# Minibinder variants against a Chloroflexota nucleotidyltransferase domain protein

The target was the polymerase beta nucleotidyltransferase domain-containing protein from Chloroflexota.

Target sequence: MSQLSAEKRAEYRAGAARRKVMAEERRQAHLARAQNVAVAAADLLYTAYGATKVVLFGSTAHPQRFHERSDVDLAAWGIGERAYVRAVADLNGLDSHLFVDLVRGEEAPPTLLERIKQEGQSL

Starting binder sequence: MVEMVDELFKNVETSKQLVDIGMKMLKDYLKDLKGKDMAREFLKQLRKILESPNYAEAFKEWKEEGSEEALKEMKDDLRAFFKVFEKKVNN

The two are predicted to dock like this:
């Protein structure tokens, strides 16, 4: 009786441990893809859209907060108002699964600008 | 979905209607799609586009000044956005 119960508890704990390891591996792979997309996005914004500053913020800038569904959050300065929608489309074409959320720094609310200042990583 | 852009602009009198109709059209398109997170992200981004200062200004140029160039810019930008969205949905 106790031998079978101990074996079921051990099997449950082993399964839970494997799921945690696999989840962390997926999180790390997704984080790496997100960071690569952020770098490619910044390059596109600088070279094709005239950006003068690009800042990565949000969970991709802070790996401890990153989860497997996290977006790539970017703020950019120097992009014209008329170019914004096309830039969003181009950025979201960089990866088939990741979303890129772009805000023009000139239009960011003060609370978001403070968050970017405190948490952001210049690219 | 790209083909729906012309329909979006047919019966719109105000910027608010543009947002409301555009959001409804995308929600209806997404009803049969899997992945609520993907749908939520595209609805969020569409709303940001339609409510952007650029769109509000282009909408005024179209309605108040009769600018067909402003209308064409709005349509072309949305077509680019929807094309990317269709690719993501089909992957």
């Amino acid at each position: 009786m106790s031998q079978l119960s101990a074996e079921k508890r051990a099997e449950y704990r082993a399964g839970a441990a494997r799921r945690k390891v696999m989840a962390e591996e997926r999180r790390q792979a997704h984080l790496a893809r997100a960071q690569n997309v952020a770098v490619a996005a910044a390059d596109l914004l600088y070279t094709a859209y005239g950006a003068t500053k690009v800042v990565l913020f949000g969970s991709t800038a802070h790996p401890q907060r990153f989860h497997e569904r996290s977006d790539v959050d970017l703020a950019a300065w120097g992009i014209g108002e008329r170019a914004y929608v096309r830039a969003v489309a181009d950025l979201n074409g960089l990866d088939s699964h990741l979303f890129v959320d772009l805000v023009r720094g000139e239009e960011a609310p003060p609370t978001l600008l403070e968050r970017i200042k405190q948490e952001g990583q210049s690219l | 979905m790209v083909e729906m852009v012309d329909e979006l602009f047919k019966n719109v009198e105000t910027s608010k209607q543009l947002v409301d109709i555009g959001m409804k059209m995308l929600k209806d398109y997404l009803k049969d799609l899997k992945g609520k997170d993907m749908a939520r992200e595209f609805l969020k981004q569409l709303r940001k586009i339609l409510e952007s200062p650029n769109y509000a200004e282009a909408f005024k140029e179209w309605k108040e000044e009769g600018s067909e160039e402003a209308l064409k810019e709005m349509k072309d930008d949305l077509r680019a956005f929807f094309k990317v969205f269709e690719k993501k949905v089909n992957n």

All structures and binding outcomes here were predicted by computation, and none came from an assay.

## 1. E41->K

Binder E41, in helix 3, rested against target F99 and lay close to the like-charged target D71. Predicted binding to the target improved under E41->K, and this variant became the current lead.

K41 kept the F99 contact, formed a salt bridge with D71 and hydrogen-bonded to the backbone of target R69. Binder K44 gave up its own bridge to D71. Replacing a repulsion with an attraction probably outweighed that loss.

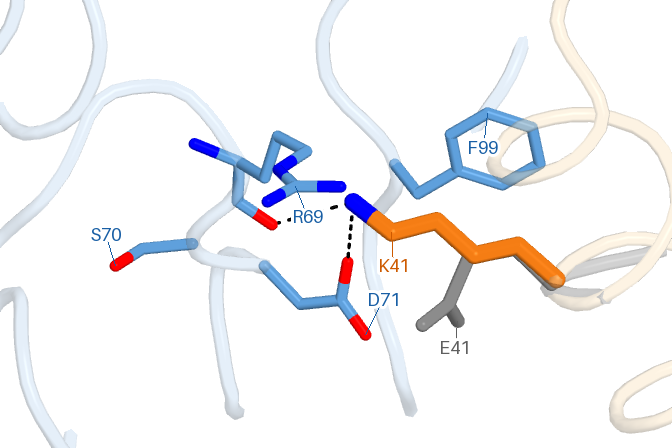
E41->K beside target R69, S70, D71 and F99, with the old side chain in gray, the new one in orange and target residues in blue. Throughout, dashed lines are the polar contacts of just the one model drawn; the text follows the consensus of the predictions, so the two can differ.

## 2. D37->Q and D77->L

Binder D37, in helix 3, touched target R69, while binder D77, in helix 5, lay against target V85 and formed a salt bridge with target R86. The computed verdict on this double mutation was a severely impaired binder, and neither change was kept.

Q37 still touched R69 and L77 still touched V85, but R86 lost both the salt bridge and its contact with binder A80. A hydrophobic leucine may have been a poor neighbor for that arginine, although the two mutations were not tested separately.

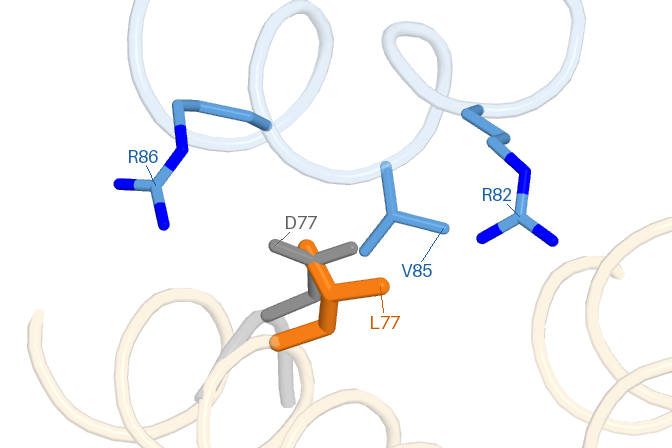
D77->L with target R82, V85 and R86.

## 3. D77->Y

This variant changed only binder D77, the partner of target V85 and R86. The modeled complex suggested that D77->Y greatly loosened binding relative to the current lead, so aspartate stayed.

Y77 remained against V85 and hydrogen-bonded to the backbone of target R82, while the salt bridge and the contact between binder A80 and R86 disappeared. Here the loss could be assigned to position 77. A plausible reason was that a bulky ring fitted poorly between the target's charged R82 and R86.

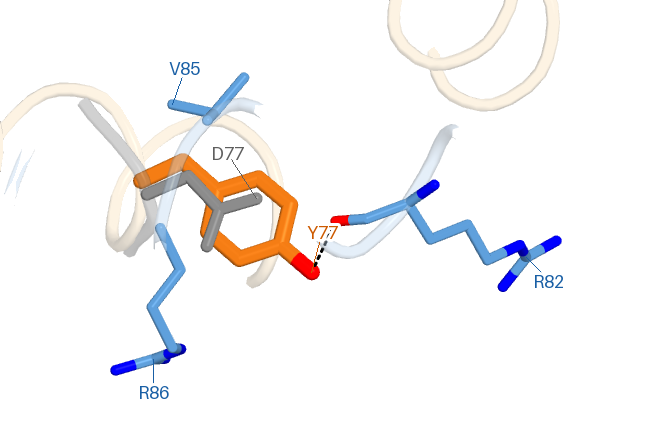
D77->Y with target R82, V85 and R86.

## 4. Y55->W

Binder Y55, in helix 4, leaned on target V85. Binding was predicted to be preserved under Y55->W, and the current lead was unchanged.

W55 covered the same valine. Nearby, binder N54 gained a hydrogen bond to the backbone of target E81 but lost touch with target R82, and the backbone of binder D76 gained a hydrogen bond to target R86. Either aromatic ring seemed sufficient for so small a hydrophobic partner.

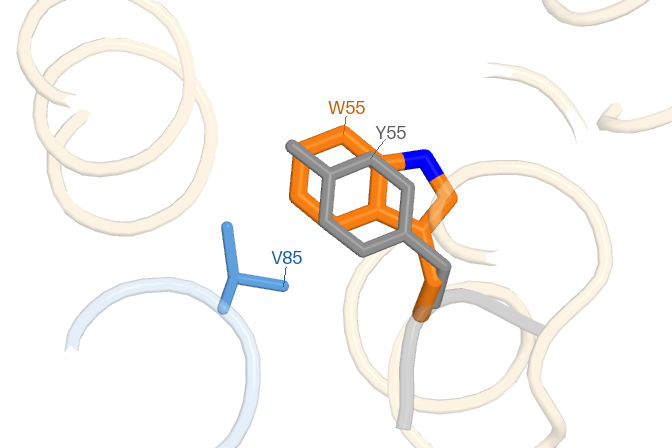
Y55->W with target V85.

## 5. V84->N and F85->M

In helix 5, binder V84 touched target A89 and N92, whereas binder F85 had no lasting contact with the target. The predicted verdict on the pair was an improved binder, and both mutations entered the current lead.

N84 hydrogen-bonded to the backbone of target A89 and lay against target N92 and G93. M85 reached target N92 and F99. Binder F81 also gained contacts with target V88 and A89, and binder K88 with target L98. Flexible methionine may have settled where a rigid ring could not, but this variant alone could not apportion the credit.

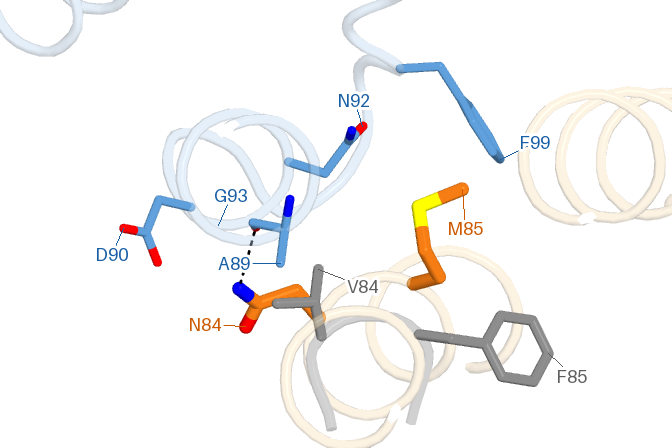
V84->N and F85->M with target A89, D90, N92, G93 and F99.

## 6. N84->V

Binder N84, which bonded to the backbone of target A89 and touched target N92 and G93, was returned to valine. The model suggested that N84->V did not appreciably change binding, and the current lead kept asparagine.

V84 touched the same residues without the hydrogen bond. Binder Q45 traded its hydrogen bonds for contacts with target V88 and F99, and binder S52 left target Y84. Since either residue served at position 84, F85->M was the likelier source of the gain in variant 5.

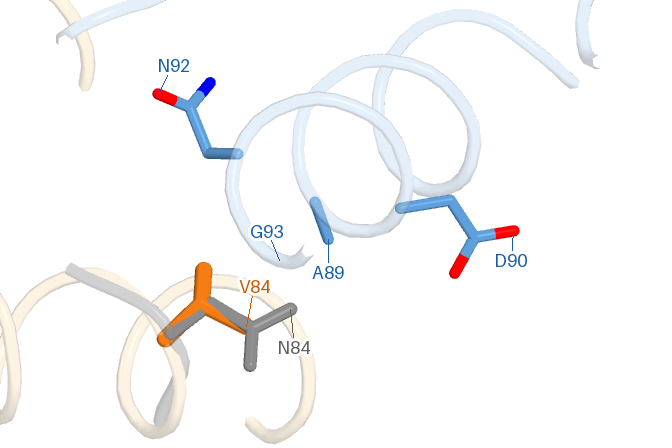
N84->V with target A89, D90, N92 and G93.

## 7. S52->L and D77->W

Binder S52, in the loop before helix 4, touched target Y84, and binder D77 engaged target V85 and R86. Predicted binding was heavily impaired under S52->L with D77->W, and both were dropped.

L52 kept the Y84 contact. W77 lay on V85 and hydrogen-bonded to its backbone, with no bridge to R86. Binder P53, A80 and F81 lost contact with target E107, R86 and V88, respectively, although binder F42 and Q45 gained contacts around target F99. The result resembled variant 3 and pointed to the large ring at position 77, though a contribution from L52 could not be excluded.

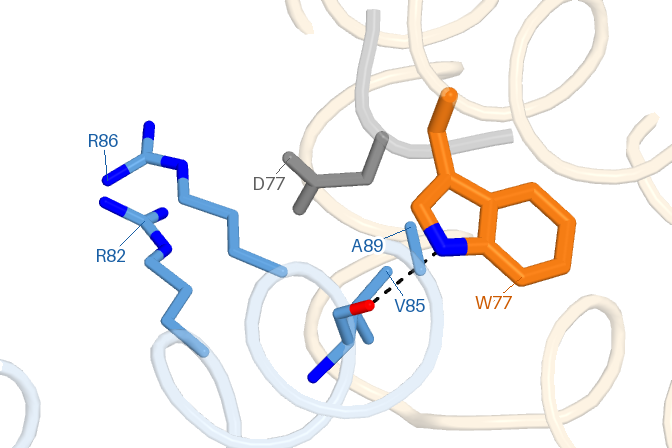
D77->W with target R82, V85, R86 and A89.

## 8. A56->K

Binder A56, in helix 4, had no persistent partner on the target. The computed verdict on A56->K was an equivalent binder, and the mutation was not carried forward.

K56 found no partner either, and the only new contact was a distant hydrogen bond between binder N91 and target H97. Position 56 probably lay outside the binding surface, where added length and charge mattered little.

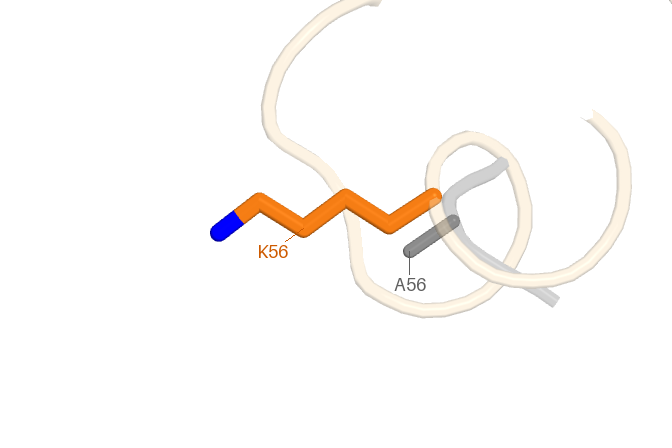
A56->K, with no target residue near enough to be drawn.

## 9. N54->K

Binder N54, early in helix 4, sat against target E81 and R82 and hydrogen-bonded to the E81 backbone. The modeled complex indicated that N54->K loosened binding greatly, so the current lead stood.

K54 touched the same residues but made neither that hydrogen bond nor a salt bridge with E81. Binder S52, P53 and K88 lost their respective contacts with target Y84, E107 and L98. The long side chain may have crowded this close approach to the target helix while bringing positive charge near R82.

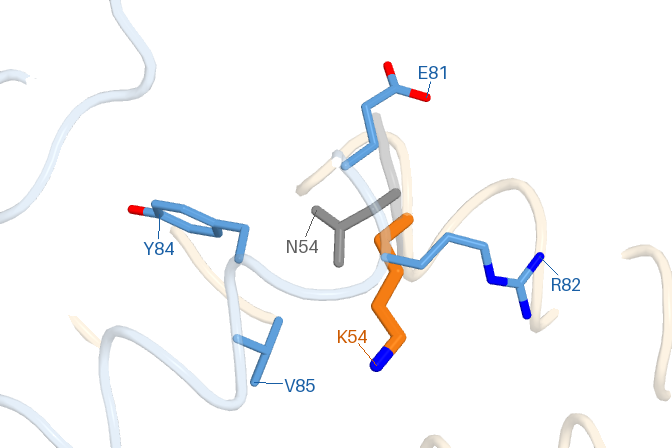
N54->K with target E81, R82, Y84 and V85.

## 10. N54->G

The same binder asparagine, in contact with target E81 and R82, was next replaced with glycine. Computed binding improved under N54->G, which joined the current lead.

G54 only grazed E81 and R82, while neighboring binder P53 gained a contact with E81. The asparagine's hydrogen bond was evidently dispensable. Taken with the lysine result, this suggested that space mattered most here, and that removing the side chain let the start of helix 4 sit more comfortably on the target.

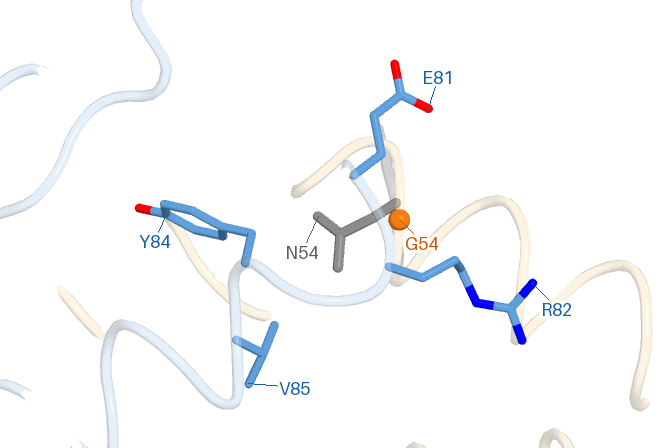
N54->G with target E81, R82, Y84 and V85.

## 11. Q45->F

Binder Q45, in helix 3, hydrogen-bonded to target N92 and to the backbone of target V100. The Q45->F variant was predicted to be an equivalent binder, and glutamine was retained.

F45 lay along the target strand at F99, V100 and D101. Binder K44 regained its salt bridge with target D71, and binder F81 lost contact with target A89. The ring's broader contact apparently made up for the lost hydrogen bonds without exceeding them.

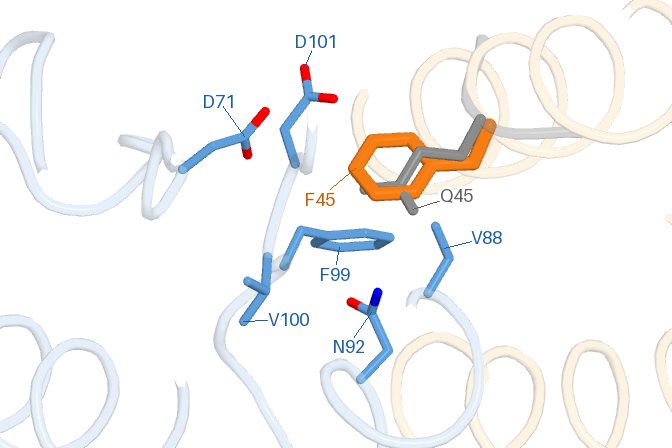
Q45->F with target D71, V88, N92, F99, V100 and D101.

## 12. D77->K

This mutation reversed the charge of binder D77, which touched target V85 and was salt-bridged to target R86. The model suggested that D77->K left binding about level with the current lead, which kept aspartate.

K77 touched V85 and hydrogen-bonded to the backbone of target R82, despite lying near that residue's positive charge. The salt bridge and the binder A80 contact with R86 were lost, just as with leucine, tyrosine and tryptophan, so those losses alone could not explain the earlier declines. The site more likely accepted charged, well-hydrated side chains and disfavored bulky hydrophobic ones, although lysine was tested in a later lead.

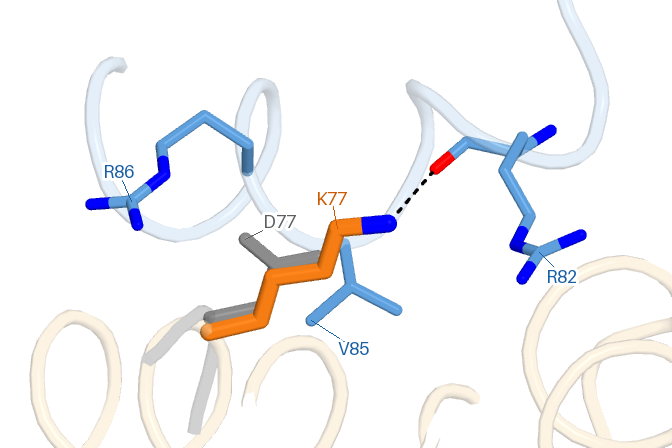
D77->K with target R82, V85 and R86.

## 13. I49->L and P53->R

Binder I49, in helix 3, touched target V85, and binder P53, at the start of helix 4, touched target E81 and E107. Modeled binding was preserved under I49->L with P53->R, and neither was adopted.

L49 reached target V88 as well as V85. R53 formed salt bridges with E81 and E107 but also came near target R104. That repulsion, with the cost of ordering and dehydrating an arginine, may have canceled the benefit. Opposing effects of the two mutations were also possible.

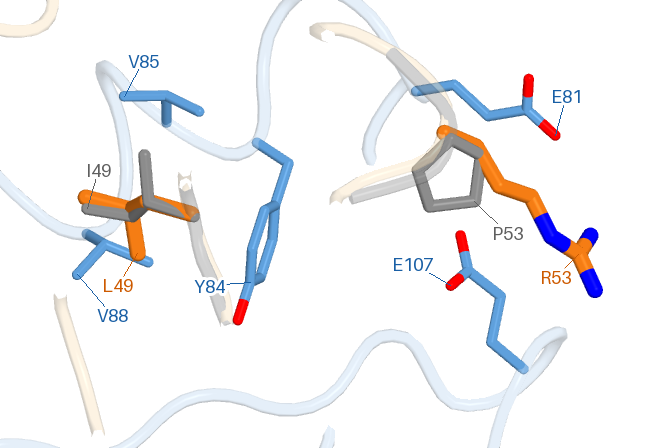
P53->R and I49->L with target E81, Y84, V85, V88 and E107.

## 14. I49->V

Binder I49, resting on target V85, was shortened by one carbon. The computed verdict on I49->V was an equivalent binder, and isoleucine remained in the current lead.

V49 still met V85. Binder Q45 lost its hydrogen bond to target N92, and binder D77 and F81 fitted less closely against target R86 and A89, respectively. A smaller aliphatic residue appeared to be enough at this position.

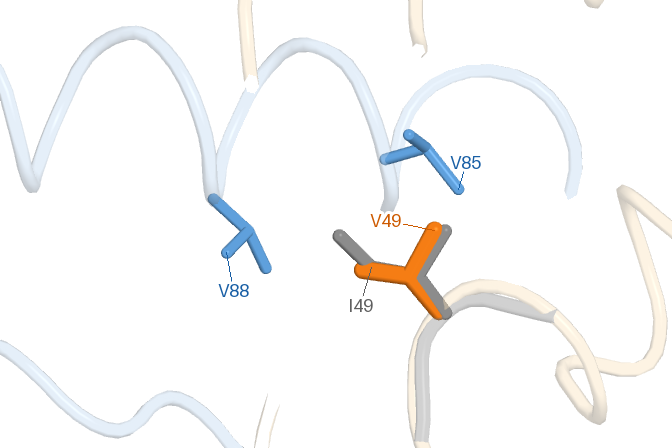
I49->V with target V85 and V88.

## 15. S52->Y

Binder S52 contacted target Y84 from the loop between helices 3 and 4. The modeled complex suggested no real change in binding with S52->Y, so serine was kept.

Y52 spread across target E81, Y84 and E107 and hydrogen-bonded to target R104 and E107. Binder K48 gained a hydrogen bond to Y84, but binder P53 lost its contacts with E81 and E107, and binder Q45 its bond to target N92. The tyrosine seemed largely to take over surface that the proline had already covered.

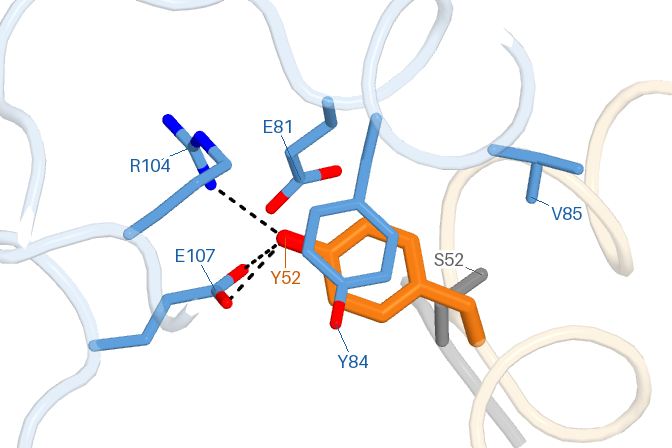
S52->Y with target E81, Y84, V85, R104 and E107.

## 16. R40->P and G54->A

Binder R40, in helix 3, made no consistent target contact, and binder G54 only brushed target E81 and R82. Predicted binding was sharply impaired under R40->P with G54->A, and the current lead stood.

P40 likewise stayed clear of the target. A54 pressed against E81 and R82, while binder S52 lost contact with target Y84 and binder P53 with E81. Proline lacks a backbone amide hydrogen and may have distorted helix 3, and the alanine methyl may have brought back crowding at position 54. Neither mutation was tested alone.

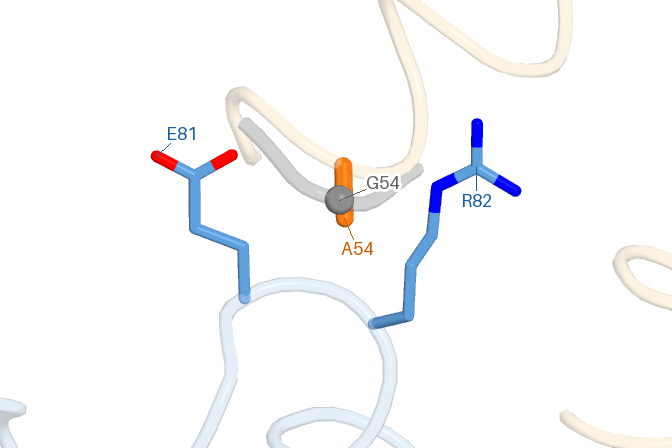
G54->A with target E81 and R82.

## 17. A58->W

Binder A58, in helix 4, made only glancing contact with target R82. The predicted verdict on A58->W was an equivalent binder, and alanine stayed.

W58 lay against R82, which lost its salt bridge with binder E73, and binder N91 gained a hydrogen bond to target H97. One way of engaging the arginine had probably just replaced another.

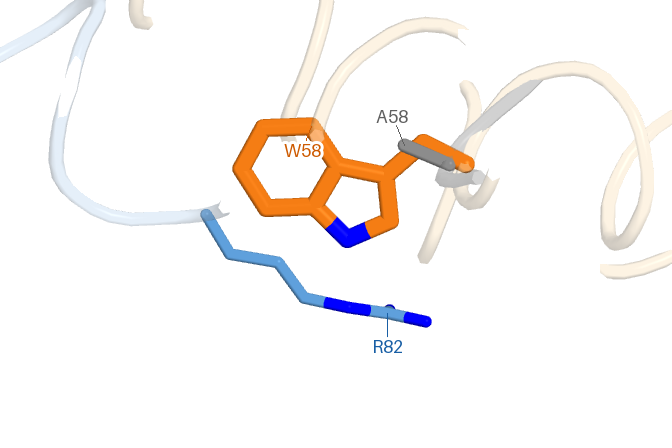
A58->W with target R82.

## The final design

The best design overall was variant 10, which carried E41->K, N54->G, V84->N and F85->M. It was predicted to bind far better than the starting binder, and its interface was modeled with confidence.

Final binder sequence: MVEMVDELFKNVETSKQLVDIGMKMLKDYLKDLKGKDMARKFLKQLRKILESPGYAEAFKEWKEEGSEEALKEMKDDLRAFFKNMEKKVNN

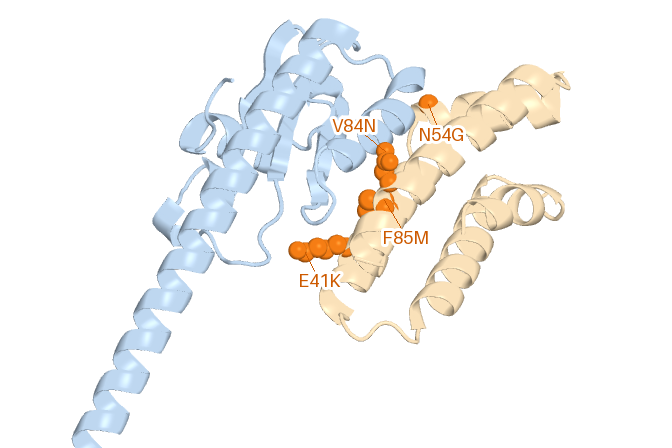
The whole final complex, with the target in pale blue, the binder in pale orange and side chains that differ from the start as orange spheres.

## What the predictions favored

Along binder helix 3, the predictions favored positive charge facing the target's aspartates, with K41 paired to target D71, and K44 and K48 to target D101. Of these lysines, only position 41 was varied. Target F99 was surrounded by binder M38, K41, M85 and K88, and methionine appeared preferable to phenylalanine at binder position 85. Binder K88 also bonded to the target backbone at N92, D95 and L98.

On the target helix, V85 was covered by an aliphatic residue at binder position 49 and an aromatic one at 55, with some latitude in size. Binder E61 and E73 paired with target R82, and binder D77 with target R86. The models favored glycine at binder position 54 and a charged side chain, aspartate or lysine, at 77.

The choices to avoid in the binder were glutamate at 41, lysine at 54 and bulky hydrophobic or aromatic residues at 77, as well as proline at 40 combined with alanine at 54. Larger side chains at 45, 52 and 58 added contacts but displaced others, and brought no predicted gain in binding.